# Side-chain swaps in a minibinder for a head-to-tail connector complex protein

The target was a head-to-tail connector complex protein, or possibly one domain of it. Its binding site centred on a helical stretch with exposed hydrophobic side chains, flanked by arginines and an adjoining loop.

Target sequence: MTNLHTVNDLDELPVGAEIEDREGDTATHLGNGVWSVTGFAETVWSSFFRFPVALTSPSSPLAPENEVIRTISALDALPNGSVIVGIDALRLTFVKQGGHWIDPTKRPGDTYNVRAFVHARRWGFKVGYRPQYV

Starting 65-residue minibinder: MSEDQRRAVYEIEAAFGIRDPETKRLLREIAASDSPEDQEFLAEIWEAARRFREANGLDLDGRPR

A model of the two together, with the target as the first chain:
């Protein structure tokens, strides 16, 4: 079991990584240092957790592709459950759900399809996670 | 922004259920742009919205038929 000791260690984990902190809180990485904590309605930043933090799942062994996504058609081709991460310093992150690009750090029900399309054209995305069987 | 461009913006927002004010502003900036590249991109976005409506059985207001 791998122990992690800093916020930066958590921020660098792949999307989909699972952890358990010293206090027993379990969580899944959504990207950009944002986590979904079991039992919480709201997401948290990596600084929420009590260290050391155990890495309980490093995420899928199917690594994201290296190719940069820049077009609407490439975004449309990704299956639901896919996670995309902007290649710029902000690392803008969206999850595809129900045919929409959503941001789990934002208000539930809001969709970000147009932002994803613009960001892909201007700066590009990498695939952070692609479901094998959706 | 022309009336046609305003209609296209409405249809895109309705199809995708866009509520976020910043996203709405971005779409309007693209629609109002003098750039031929931005107008072509608006058309691509509109086509994506049309395909989404067809796949999901939505009318032009974004409502189930």

All structures and binding effects here were computed by a structure prediction model, and none was measured.

Initially, the binder set Phe16, Leu41's forerunner Phe41, Ile45 and Ala48 against target Phe117, while its following loop and second helix covered target Val114 and Val118. Salt bridges reached target Asp76, Asp110, Arg115 and Arg121. Each trial was compared with the reference, meaning the best design up to then. All swaps were in the binder.

## Trial 1: p.Phe16Met/p.Leu27Ala/p.Phe41Asn

These swaps were predicted to be severely damaging and were dropped. Binder Phe16 had rested on target Asn113 and Phe117, Leu27 on Val114, and Phe41 on Ile72, Phe117, Val118 and Arg121. The variant could not be placed reliably. Losing so much hydrophobic surface probably mattered, though no swap could be singled out.

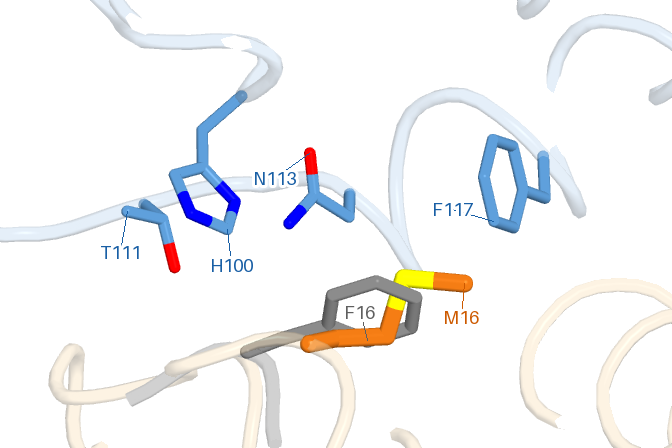
The p.Phe16Met swap near target Thr111, Asn113 and Phe117, with the old side chain gray, the new one orange and target residues blue. In every panel, a dashed line is a polar contact in that particular model; the text goes by what most predictions agree on, which may be fewer bonds.

## Trial 2: p.Ala15Ile/p.Asp38Asn/p.Phe41Tyr

Predicted binding fell sharply, leaving the reference unchanged. In the binder's third helix, Tyr41 kept phenylalanine's packing and added hydrogen bonds to the backbone of target Phe117 and Val118. However, neutral Asn38 lost the salt bridge to target Arg121, as did Glu37 its backbone hydrogen bond, and Ile15 merely grazed target His100. The gains apparently did not offset the losses.

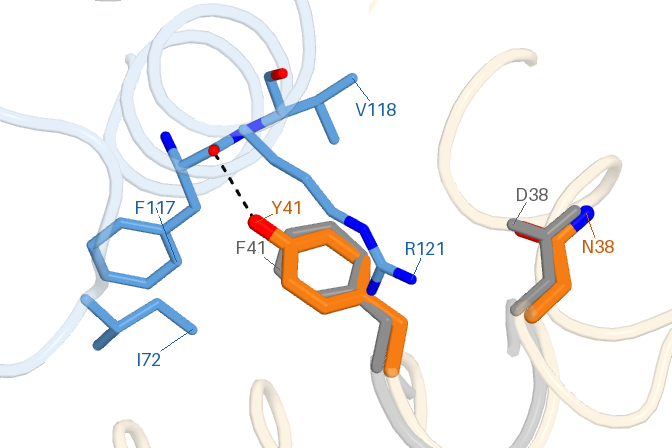
The p.Phe41Tyr and p.Asp38Asn swaps beside target Phe117, Val118 and Arg121.

## Trial 3: p.Phe41Leu

This swap was predicted to improve binding and became the reference. Leucine gave up target Ile72 and Phe117 but stayed against Val118 and Arg121. Binder Glu37 lost its hydrogen bond, while Asp38 gained a salt bridge to target Arg122 and Glu44 one to Arg121. The smaller side chain may have let the helix settle where its acids better met the arginines.

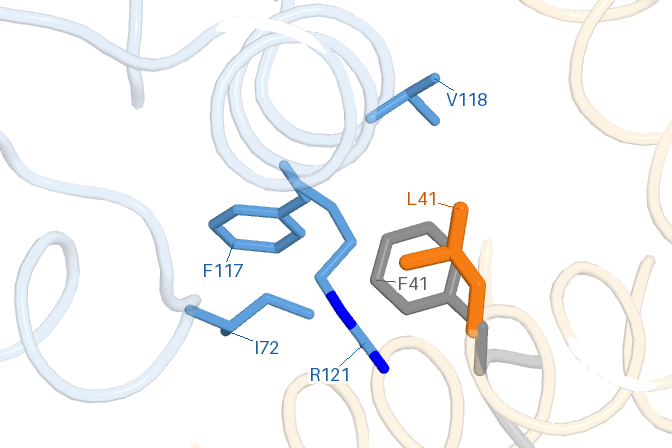
The p.Phe41Leu swap among target Ile72, Phe117, Val118 and Arg121.

## Trial 4: p.Thr23Ile/p.Ile30Val/p.Trp46Arg

The variant was expected to be a stronger binder, and all three swaps were carried forward. In the second helix, Ile23 extended threonine's packing on target Val114 and Arg115 to Tyr112, which also gained a hydrogen bond from binder Asp20. Val30 had only a light hold on target Val118, and position 46 had no lasting contact either way. Better coverage of Tyr112 was a plausible but unisolated cause.

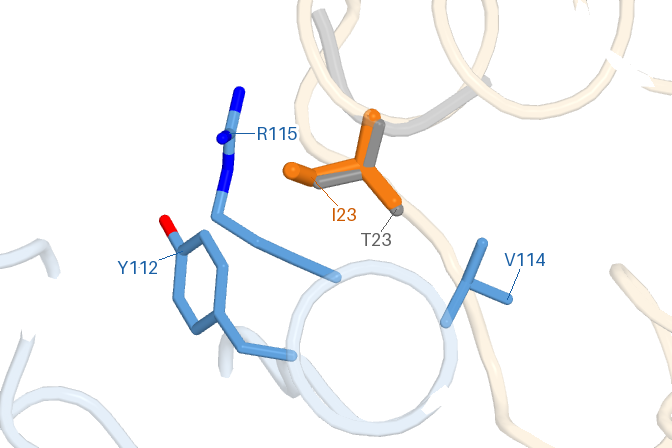
The p.Thr23Ile swap facing target Tyr112, Val114 and Arg115.

## Trial 5: p.Val30Asp

This change was predicted to impair binding greatly and was rejected. Valine had brushed target Val118 and Arg122, whereas aspartate formed a salt bridge with Arg122. The contacts alone did not explain the drop. Desolvating a charge near a hydrophobic patch, or destabilising the binder's helix, may have outweighed the pairing.

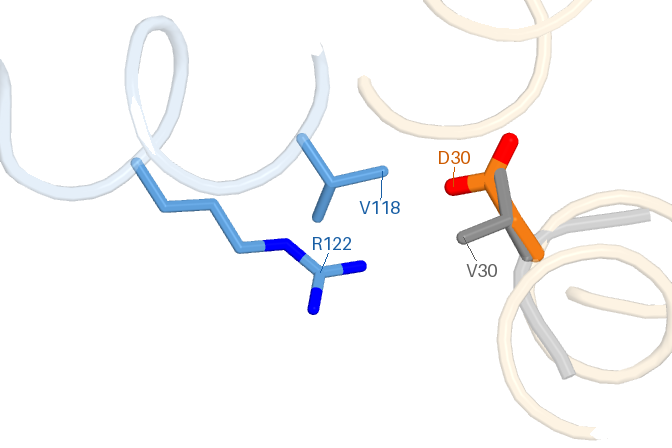
The p.Val30Asp swap near target Val118 and Arg122.

## Trial 6: p.Ile18Leu/p.Asp20Asn/p.Val30Tyr

Predicted binding was reduced, so the reference stood. In the binder's loop, Leu18 still lay on target Val114. Asn20 replaced a like-charge approach to target Asp110 with a hydrogen bond, but let go of Tyr112. Tyr30 packed on target Val118 and hydrogen-bonded to Arg122, which lost its salt bridge to binder Asp38. Either loss could have contributed.

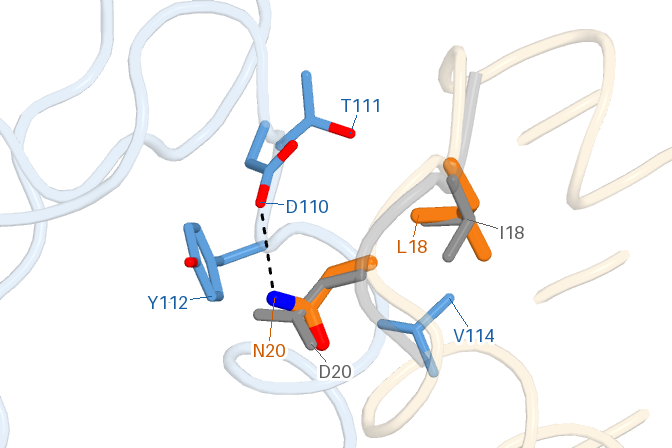
The p.Asp20Asn and p.Ile18Leu swaps beside target Asp110, Tyr112 and Val114.

## Trial 7: p.Ile23Val/p.Ala55Arg

This pair was predicted to be advantageous and entered the reference. Val23 retained target Tyr112 and Val114 but no longer reached Arg115. In the third helix, Arg55 just reached target Asp76, where alanine had made no steady contact. A snugger fit or added charge attraction might have helped, but these small changes did not settle which.

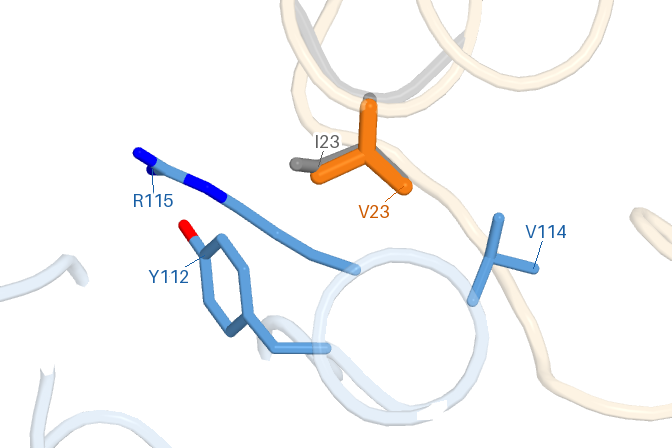
The p.Ile23Val swap facing target Tyr112, Val114 and Arg115.

## Trial 8: p.Ile18Ala

The swap was predicted to be tolerated, with no clear gain, and was not kept. Alanine lost isoleucine's packing on target Val114 and only skimmed Thr111, while binder Glu40 gained a salt bridge to target Arg121. The loop's contact with Val114 thus seemed dispensable, unless that bridge compensated.

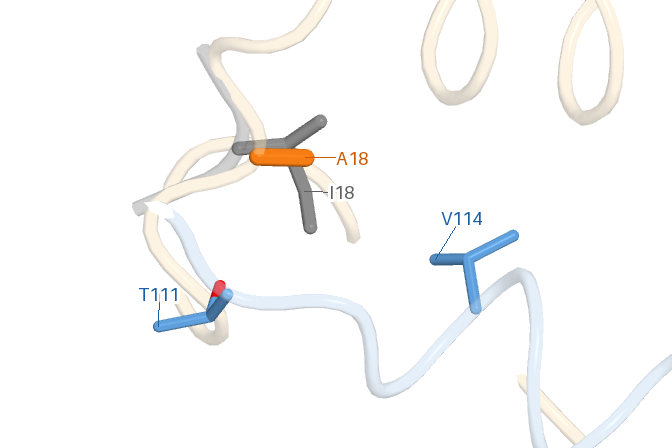
The p.Ile18Ala swap near target Thr111 and Val114.

## Trial 9: p.Asp20Tyr

This variant was expected to be a weaker binder and was set aside. Tyrosine packed on target Asp110 and Tyr112 and removed the charge repulsion, but lacked aspartate's hydrogen bond to Tyr112. Asn20 had also lacked it, suggesting that the bond was worth the nearby like charge.

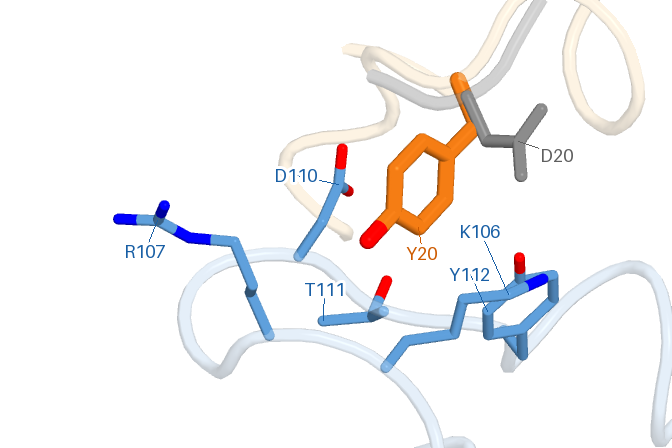
The p.Asp20Tyr swap beside target Asp110 and Tyr112.

## Trial 10: p.Leu41Tyr

Tyrosine was predicted to impair binding, so leucine stayed. The ring left target Val118, reached Ile72 and Phe117, and hydrogen-bonded to the Phe117 backbone. Binder Glu37 and Asp38 returned to target Arg121, and the Asp38–Arg122 and Glu44–Arg121 bridges disappeared. This largely reversed trial 3, supporting the idea that an aromatic ring here favoured a poorer arrangement of charges.

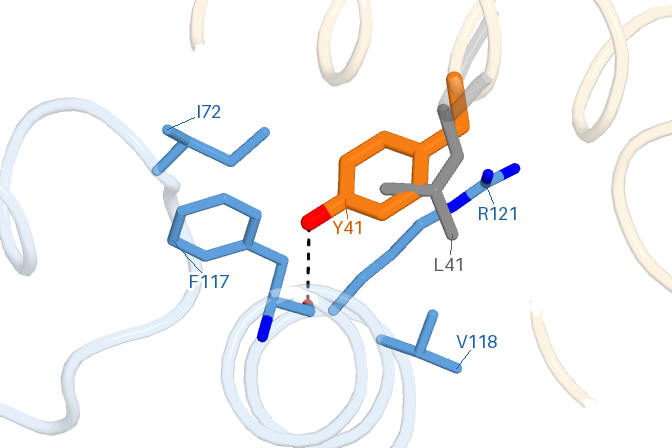
The p.Leu41Tyr swap among target Ile72, Phe117, Val118 and Arg121.

## Trial 11: p.Ile12Phe

The swap was predicted to be highly damaging and was discarded. Ile12, in the first helix, had only grazed target Val114, yet phenylalanine left the binding mode uncertain. So slight a contact could hardly explain this, and the ring may have crowded the binder's core or the interface.

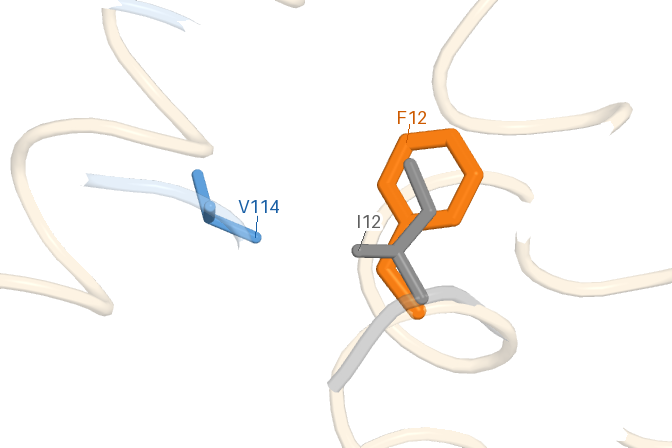
The p.Ile12Phe swap near target Val114.

## Trial 12: p.Leu27Trp/p.Arg51Leu

Predicted binding was greatly reduced, and neither swap was kept. Trp27 still met target Val114, but binder Val23 lost that contact and Leu26 lost target Val118, with Phe16 and Val30 respectively taking over. Leu51 abandoned the salt bridge to target Asp76. Both a displaced second helix and the missing charge were plausible causes.

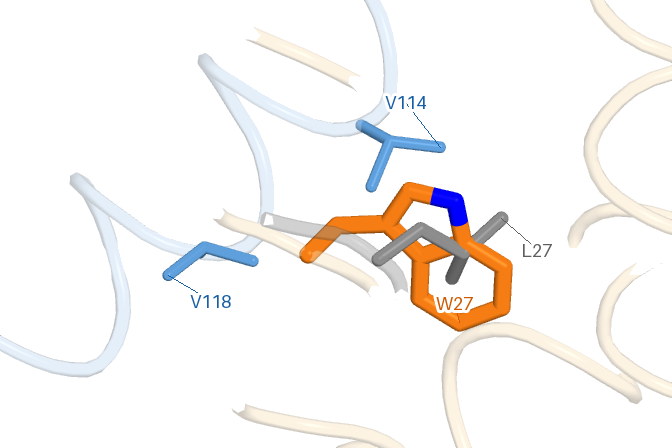
The p.Leu27Trp swap beside target Val114 and Val118.

## Trial 13: p.Val30Ile

Predicted binding was essentially unchanged, and valine remained. Restoring isoleucine firmed up the packing on target Val118 to no evident benefit. Either branched hydrophobic residue appeared to suit this position, unlike aspartate.

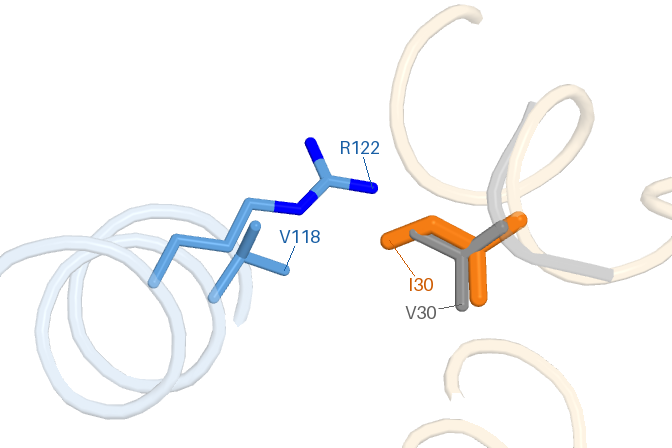
The p.Val30Ile swap near target Val118 and Arg122.

## Trial 14: p.Arg19Trp/p.Val23Phe

The variant was expected to be a much weaker binder and was rejected. Binder Arg19 had paired with target Asp110 despite nearby Arg107, and Val23 had fitted against Tyr112 and Val114. No dependable complex emerged with the aromatic replacements. Lost charge pairing, excess bulk or both may have been responsible.

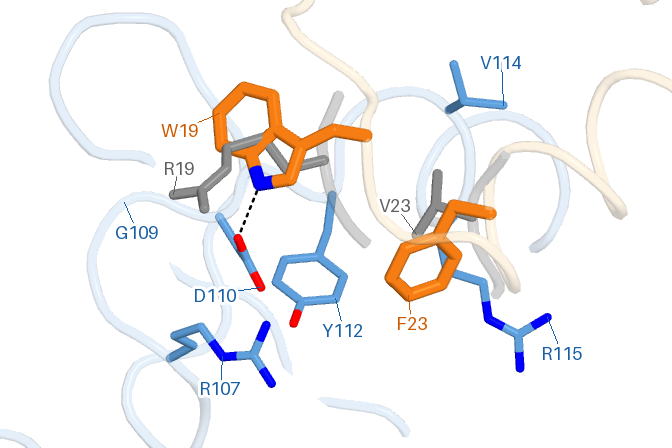
The p.Val23Phe and p.Arg19Trp swaps near target Asp110, Tyr112 and Val114.

## Trial 15: p.Phe16Lys/p.Leu26Lys

These lysines were predicted to impair binding severely and were dropped. Binder Phe16 had covered target Asn113 and Phe117, and Leu26 had covered Arg115 and Val118. The variant's position on the target was unresolved. Positive charges probably suited this hydrophobic, arginine-lined surface poorly, although their separate effects were unknown.

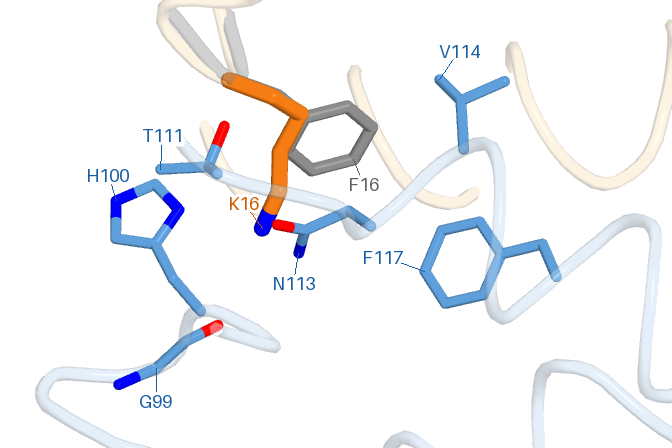
The p.Phe16Lys variant laid onto the earlier design's pose, near target Thr111, Asn113 and Phe117.

## Trial 16: p.Ile18Leu

Alone, this swap was predicted to be tolerated but offered no advantage, so isoleucine stayed. Leucine packed on target Val114 just as isoleucine had. This suggested that the decline in trial 6 came from the swaps at positions 20 or 30.

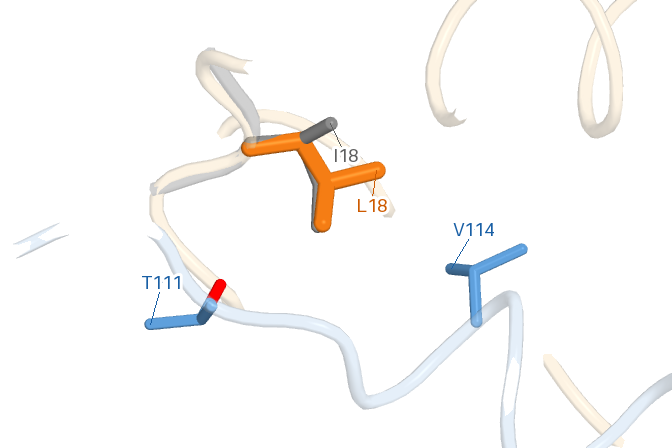
The p.Ile18Leu swap near target Thr111 and Val114.

## The resulting design and what the target wants

The best design came from trial 7 and differed from the start by p.Thr23Val/p.Ile30Val/p.Phe41Leu/p.Trp46Arg/p.Ala55Arg. Its predicted binding was far better than the starting design's, and its interface was modelled with confidence.

Final sequence: MSEDQRRAVYEIEAAFGIRDPEVKRLLREVAASDSPEDQELLAEIREAARRFRERNGLDLDGRPR

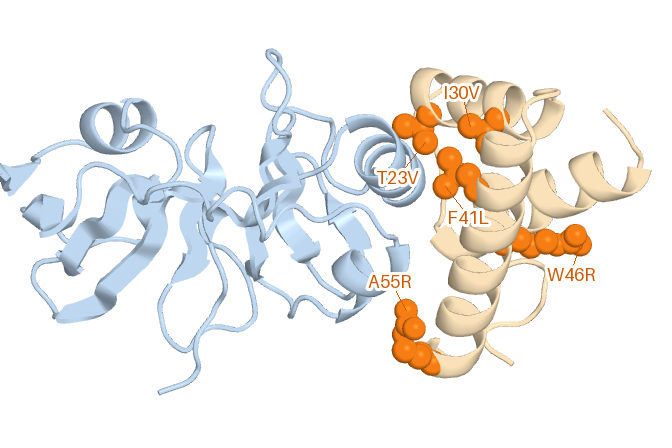
The whole final complex, with the target pale blue, the binder pale orange and side chains that differ from the start as orange spheres.

The predictions favoured hydrophobic coverage of target Val114, Phe117 and Val118, mostly by modest aliphatic side chains. Binder Val23 and Leu27 covered Val114, Leu26 and Leu41 covered Val118, and Phe16, Ile45 and Ala48 surrounded Phe117. Leucine was preferred to either aromatic residue tried at position 41. Position 30 accepted valine or isoleucine, and position 18 accepted alanine, leucine or isoleucine.

Around this patch, the favoured design matched charges: binder Asp38 with target Arg122, Glu44 with Arg121, Arg19 with Asp110, and Arg51 with Asp76. Binder Asp20 hydrogen-bonded to target Tyr112, and Phe52 rested on His100.

The predictions argued against phenylalanine at binder position 12, aspartate at 30 and tyrosine at 20 or 41. From combined swaps only, they also discouraged large rings at 19, 23 or 27, lysines at 16 and 26, and removing the charges at 38 or 51. An added salt bridge or hydrogen bond did not by itself ensure better predicted binding.